# Designing a nanobody against FliS

The target is the flagellar export chaperone FliS from Nocardioides.

Target sequence: MYSNPGYSNPGPRADARAAYLGNSVATASPAQLLIMLYERLVLDVRRGLEAQEQHRVGEAHQHLVHAQEIVLELRSSLDTDAWEGGPALASIYDFLHLQLIRANVKKDAELTRGCLALVEDLCATWRQAALAAAQAA

Starting nanobody, numbered sequentially along the chain: QVQLVESGGGLVQAGGSLRLSCVVSGSTFSINVAGWYRQAPGKQRELVAAIFSSGIILYVDSVKGRFTISKDNAKKTVYLQMNSLKPEDTADYFCNLLNMRRPTDQVWGQGTQVTVSS

Here is the predicted structure of the unmutated complex.
């Protein structure tokens, strides 16, 4: 099942993500926890970026380290065999983890901004998939 | 096989505090999230707070700042410290263990009742 004619459901990856979340929605709390992890990740990266732009190094470090911990949790919670997109998503998490480390160590707001854009896209995609899974239930 | 036993519920005045405990028995090596949920009469069971084996903690907005989830791995116990309790916190509180990699691998306790009087 996919979203209405607004075409917010971007092709086969969204359908596969909806199927993955559909299994989680049958138990309710896993899908909600996944979305909440993404929402917290977005917040951490955004706060890290804001702190970097204000030259508040200690605050930026705290937020970006917490972001790294969330990416590790997302990575460890991913069953790459559960759906076709699992291996690709694992690669995205590995890339994101490395980029968040680099952004923090180099104090590089441009790297952080790129991480934020990626995390926002992931979060939006999973929200769409969760909505599609809930409607199919 | 995993079993959960909640305790610590009861009657308390608004503004008061309670500490809920969830004792876990059995193997938990495949389970990475512990959570507290609540269900008020006539309502759906809702998440309150979750703690991951990594130490990441999540709260729903309605309890943030008032409730604290924690765990003691040696005692295999998950806690929910509930402060500044309100009548709308009145519910059955359930402990849950979940494997995010295999979402069908989850276990519920039988619950403990919390009643907050105004």
């Amino acid at each position: 099942m996919y979203s209405n004619p607004g075409y917010s459901n971007p092709g086969p990856r969204a359908d596969a993500r909806a199927a993955y979340l559909g299994n989680s929605v049958a138990t309710a709390s896993p899908a909600q926890l996944l979305i909440m992890l993404y929402e917290r990740l977005v917040l951490d990266v955004r706060r890290g970026l804001e702190a970097q732009e204000q030259h508040r190094v200690g605050e930026a470090h705290q937020h970006l380290v917490h972001a790294q911990e969330i990416v590790l949790e997302l990575r460890s919670s991913l069953d790459t065999d559960a759906w076709e997109g699992g291996p690709a998503l694992a690669s995205i998490y590995d890339f994101l983890h490395l980029q968040l480390i680099r952004a923090n160590v180099k104090k590089d707001a441009e790297l952080t901004r790129g991480c934020l854009a990626l995390v926002e896209d992931l979060c939006a995609t999973w929200r769409q998939a969760a909505l599609a899974a809930a409607q199919a239930a | 096989q995993v079993q959960l036993v909640e305790s610590g519920g009861g009657l308390v005045q608004a503004g008061g505090s309670l500490r809920l405990s969830c004792v876990v028995s059995g193997s938990t090596f495949s389970i990475n999230v512990a959570g507290w949920y609540r269900q008020a009469p006539g309502k759906q069971r809702e998440l309150v707070a979750a703690i991951f084996s990594s130490g990441i903690i999540l709260y729903v907005d309605s309890v943030k700042g008032r409730f604290t989830i924690s765990k003691d791995n040696a005692k295999k116990t998950v806690y929910l410290q509930m402060n500044s309790l309100k009548p709308e916190d009145t519910a059955d509180y359930f402990c849950n263990l979940l494997n995010m990699r295999r979402p069908t691998d989850q276990v519920w306790g039988q619950g403990t009742q919390v009643t907050v009087s105004s």

Nothing here was measured: every structure and outcome is a computer prediction.

## Contacts with target P30, L33 and their neighbors

Problem: Binder V33, in CDR1, grazes target L33. Estimate whether V33I improves, impairs or maintains predicted binding.

Solution: It likely impairs it severely, and the starting design remains the baseline. The model cannot place the variant reliably. Isoleucine adds only one carbon, which suggests little spare room here.

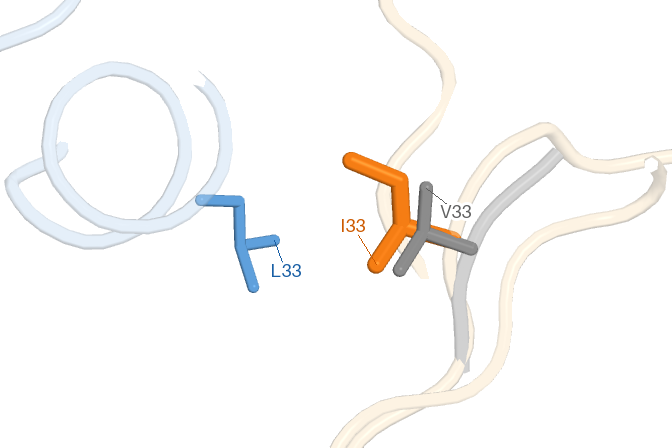
V33I overlaid on the baseline pose near target L33, with the old side chain gray, the new one orange and target residues blue. Only one of the repeated predictions is pictured each time, with dashes for its possible hydrogen bonds; the text follows the consensus of the predictions, so the two can differ.

Problem: Binder L58, in CDR2, rests against target M36 and L37, while L98 and P103, in CDR3, meet target P30. What is the predicted effect of L58Y, L98N and P103Q together?

Solution: Negative. The drop is large, and no dependable binding arrangement emerges. Three nonpolar side chains gain polar groups, which may suit this greasy surface poorly, but their effects cannot be separated.

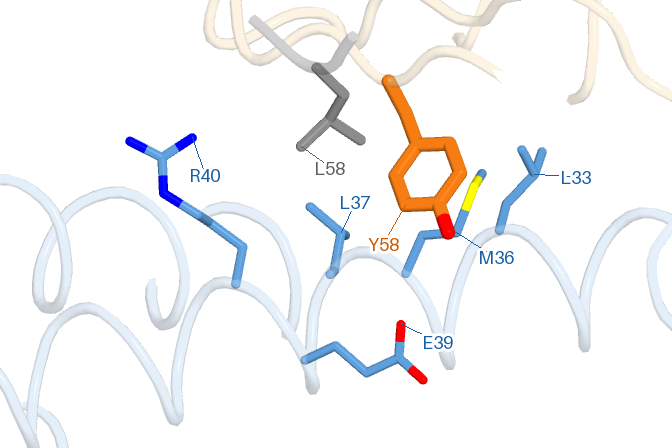
L58Y with target L33, M36, L37, E39 and R40.

Problem: Binder M100, in CDR3, lies against target P30, L33, L34 and S77. What happens to predicted binding if we go with M100L?

Solution: It gets weaker, and the nanobody's position becomes uncertain. Leucine is also hydrophobic, but it is shorter and branched, so it probably cannot follow the surface as flexible methionine does.

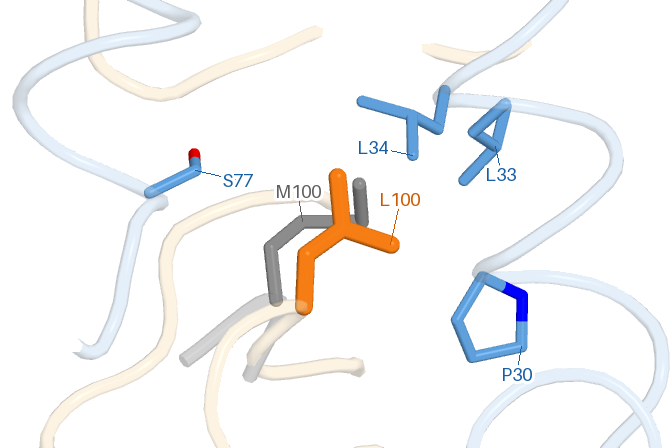
M100L overlaid on the baseline pose, with target P30, L33, L34 and S77.

Problem: Binder R101, in CDR3, hydrogen-bonds to the backbone of target S76 and L78 and leans on S77 and D79. Binder L58 covers target M36 and L37, and binder P103 meets P30. My colleague thinks L58R, R101S and P103Y together give poorer predicted binding than the baseline. Is that true?

Solution: Yes, much poorer, with no trustworthy model of the complex. A charge arriving at a hydrophobic patch, or one vanishing beside acidic D79, could be responsible, though no mutation is isolated.

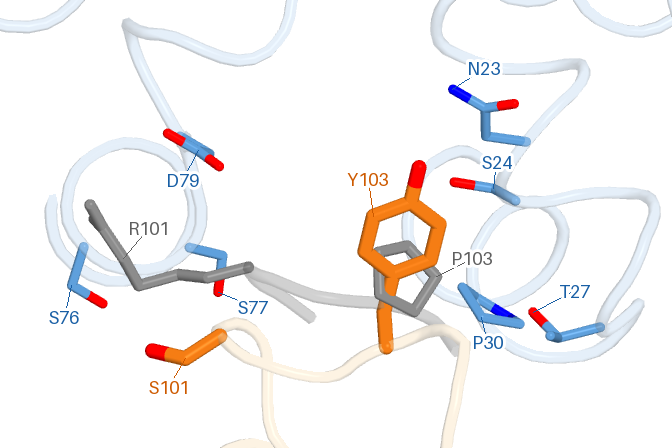
R101S and P103Y overlaid on the baseline pose, near target T27, P30, S77 and D79.

Problem: Binder I31, in CDR1, has no lasting target contact. Binder L98 meets target P30, and binder R101 reaches target residues S76 to D79. Is predicted binding diminished with I31Y, L98Q and R101K?

Solution: No, it is enhanced, and this design becomes the baseline. Y31 also stays clear of the target, while Q98 brushes target A28, P30 and L33. K101 lacks arginine's backbone hydrogen bonds but lies along target S77, L78 and D79, keeping a positive charge near the aspartate. These contacts do not clearly explain the gain or single out a mutation.

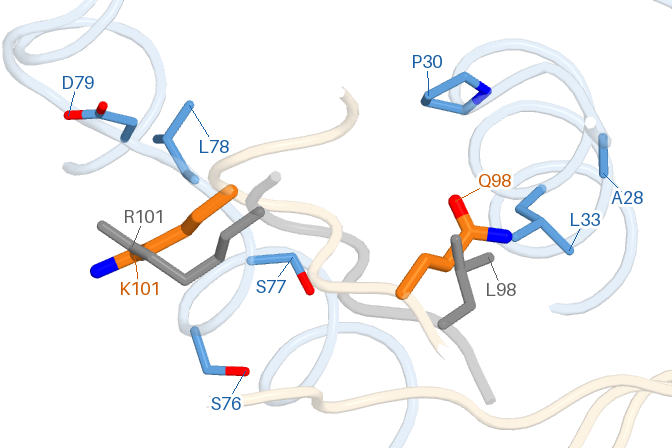
R101K and L98Q with target A28, P30, L33 and S76 to D79.

## Around target E73

Problem: Binder N32, in CDR1, hydrogen-bonds to target E73 and S77, and binder S54, in CDR2, also bonds to E73. Do N32I and S54F together improve complementarity?

Solution: No, predicted binding worsens sharply, and the model finds no convincing fit. Two hydrophobic replacements may shield the glutamate from water while offering it no hydrogen bond. Either or both could matter.

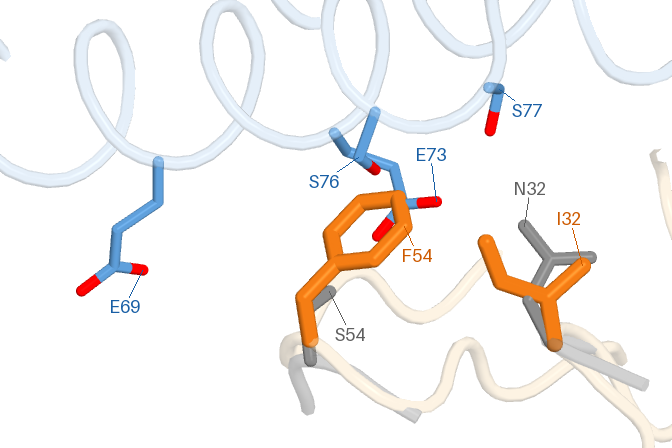
N32I and S54F overlaid on the baseline pose, with target E69, E73, S76 and S77.

Problem: Binder V33 now sits against target L33, and binder I56, in CDR2, against target I70 and E73. Estimate how V33T with I56E affects predicted binding.

Solution: The pair likely impairs it greatly, leaving the placement unresolved. Both mutations make nonpolar contacts polar, and E56 would probably be repelled by target E69 and E73.

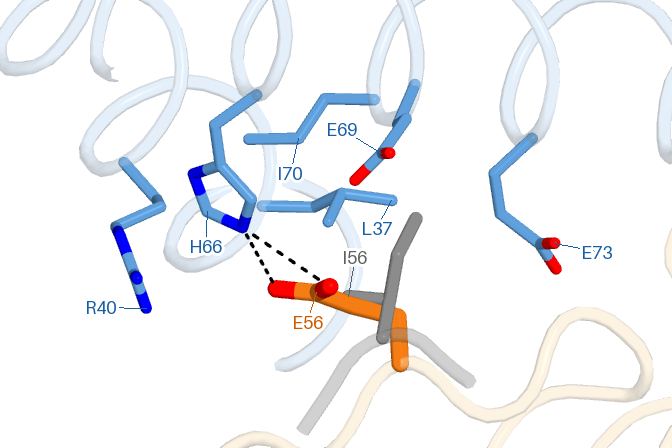
I56E with target L37, R40, H66, E69, I70 and E73.

Problem: Binder I56 contacts target I70 and E73. What is the predicted effect of I56F alone?

Solution: Negative. The loss is large, with no reliable docking. Phenylalanine is still hydrophobic, so shape probably matters too: a broad ring may not fit where isoleucine does.

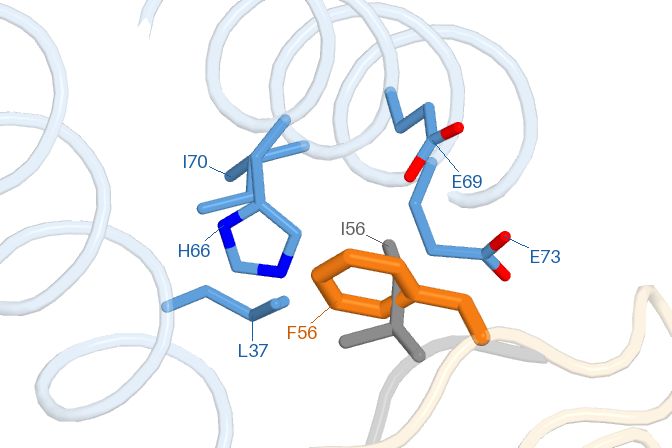
I56F with target L37, H66, E69, I70 and E73.

## CDR3 beside target P30

Problem: Binder P103 rests on target P30. What happens to predicted binding with P103Q alone?

Solution: It improves, and the mutation joins the baseline. Q103 keeps the P30 contact without a new hydrogen bond, so the reason is unclear; removing proline may let the loop relax. The earlier triple containing P103Q probably suffered from its other mutations, although its background also differed.

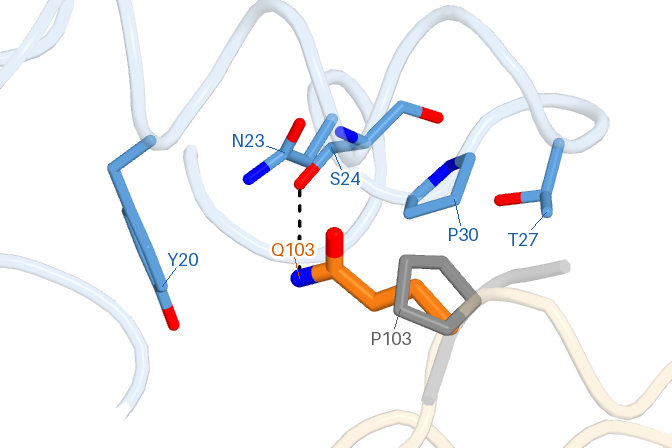
P103Q with target Y20, N23, S24, T27 and P30.

## CDR1 and neighboring loops

Problem: Binder N32 hydrogen-bonds to target E73 and S77, while binder S53, in CDR2, makes no consistent target contact. My colleague expects N32S with S53R to bind more poorly than the baseline. What is your opinion?

Solution: The prediction is stronger binding, and both mutations are carried forward. S32 only skims E73, so asparagine's hydrogen bonds appear dispensable. R53 has no stable target contact, but binder M100 regains a contact with target S77. The smaller serine may let the loops settle, or arginine may favor this acidic region from a distance; neither is tested alone.

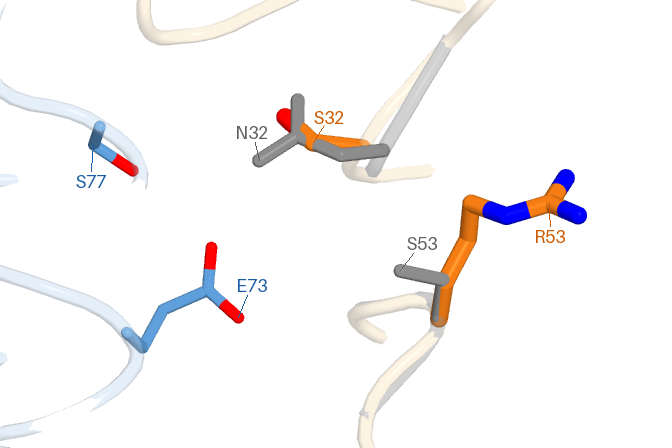
N32S and S53R with target E73 and S77.

Problem: Binder V33 lightly touches target L33, and binder M100 contacts target P30, L33 and S77. Is predicted binding diminished with V33Y and M100V?

Solution: Yes, greatly, and the complex cannot be modelled with confidence. Tyrosine may crowd a tight spot while valine falls short of methionine's reach. Both ideas fit the earlier single mutations at these positions.

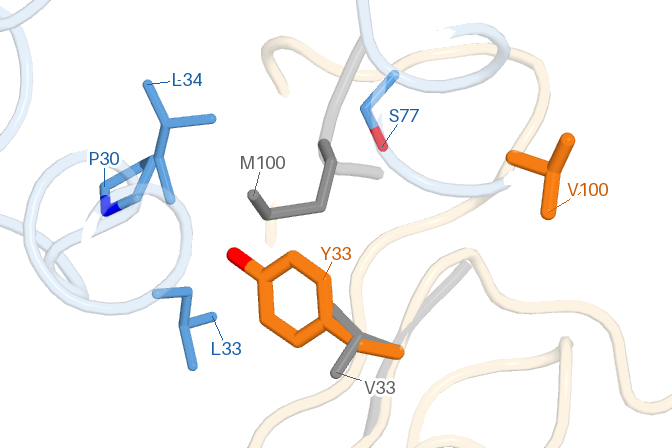
M100V and V33Y overlaid on the baseline pose, with target P30, L33, L34 and S77.

Problem: Binder S32 makes glancing contact with target E73. Does S32W improve complementarity?

Solution: No, predicted binding is far worse. W32 holds no persistent contact with the target. Its large ring may be too bulky for a site that accommodates serine or asparagine.

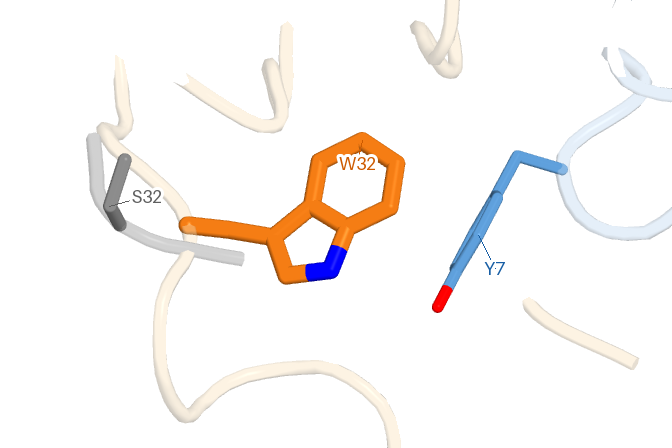
S32W and target Y7, with the baseline binder overlaid on the variant's pose.

## CDR2 across target L37 and E73

Problem: Binder F52, in CDR2, spans target L37 and E73, and binder L58 covers target M36 and L37. Estimate the predicted effect of F52V with L58P.

Solution: They likely impair binding heavily, and no clear docking survives. Both shrink the side chains covering L37, and proline may also distort the binder's strand.

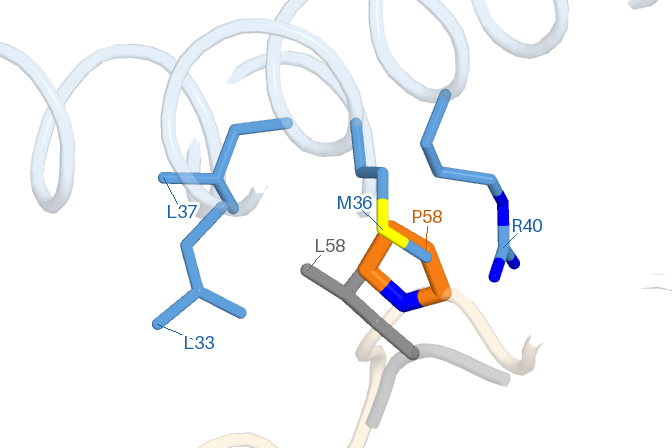
L58P overlaid on the baseline pose, with target L33, M36, L37 and R40.

Problem: Binder I56 meets target I70 and E73, and binder L58 meets target M36 and L37. What is the predicted effect of I56R with L58Y?

Solution: Negative. The decline is steep and the binding position uncertain. Arginine might seem suited to nearby glutamates, but this surface appears to prefer compact aliphatic side chains. The blame cannot be divided between the two.

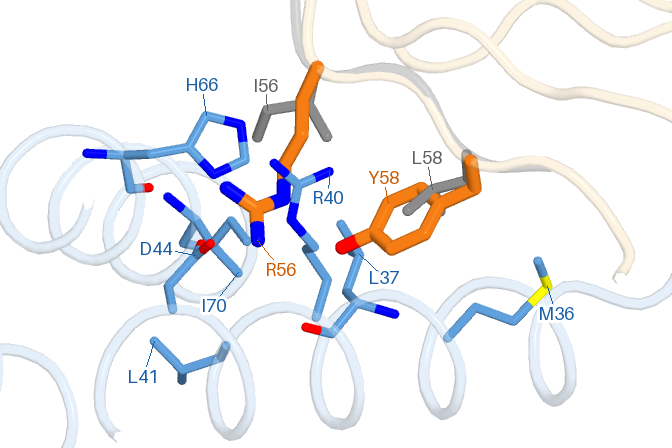
L58Y and I56R overlaid on the baseline pose, near target M36, L37, R40 and I70.

Problem: Binder S32 just reaches target E73, and binder F52 lies across target L37 and E73. What happens to predicted binding with S32D and F52M?

Solution: It gets much weaker. D32 puts a negative charge close to E73, so repulsion is a plausible cause. M52 keeps phenylalanine's partners but may fit them less well, and binder M100 loses contact with target P30.

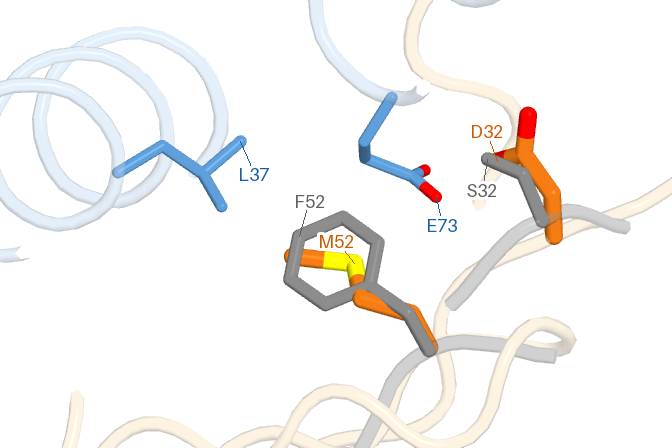
F52M and S32D with target L37 and E73.

Problem: Binder S54 hydrogen-bonds to target E73. Is my colleague correct that S54H gives poorer predicted binding than the baseline?

Solution: Yes, so serine stays. H54 still bonds to E73, but binder I56 trades its E73 contact for target H66 and E69, and binder Y37 gains a hydrogen bond to target S29. The larger ring may nudge the nanobody into a less favorable seat despite these added contacts.

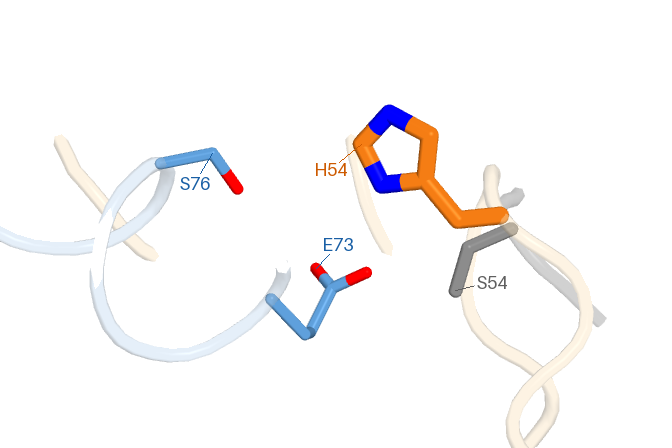
S54H with target E73 and S76.

## What FliS wants from a binder

The best design carries I31Y, N32S, S53R, L98Q, R101K and P103Q. Its predicted binding is far better than the start's, and its interface is modelled with confidence.

Final sequence: QVQLVESGGGLVQAGGSLRLSCVVSGSTFSYSVAGWYRQAPGKQRELVAAIFRSGIILYVDSVKGRFTISKDNAKKTVYLQMNSLKPEDTADYFCNLQNMKRQTDQVWGQGTQVTVSS

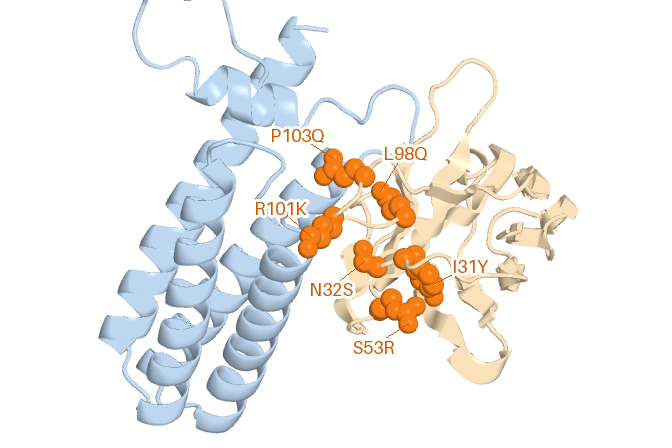
The final complex, with the target pale blue, the binder pale orange and side chains that differ from the start as orange spheres.

The predictions favor a closely fitted hydrophobic center. Binder F52, I56 and L58 cover target M36, L37 and I70, while flexible M100 reaches target P30, L33 and S77. Valine is preferred at binder position 33. Framework L47, never varied, adds contacts with target Q32, L33 and M36.

Around that center, the predictions favor polar residues: small serines at binder positions 32 and 54 beside target E73, lysine at 101 near target D79, and glutamine at 103 against target P30. Binder Q106 hydrogen-bonds to target T27, and binder Y37 and W108 meet target A28, though these three were not varied.

They disfavor negative charge or added bulk near target E73, and reshaping the hydrophobic center, where even V33I and M100L lower predicted binding.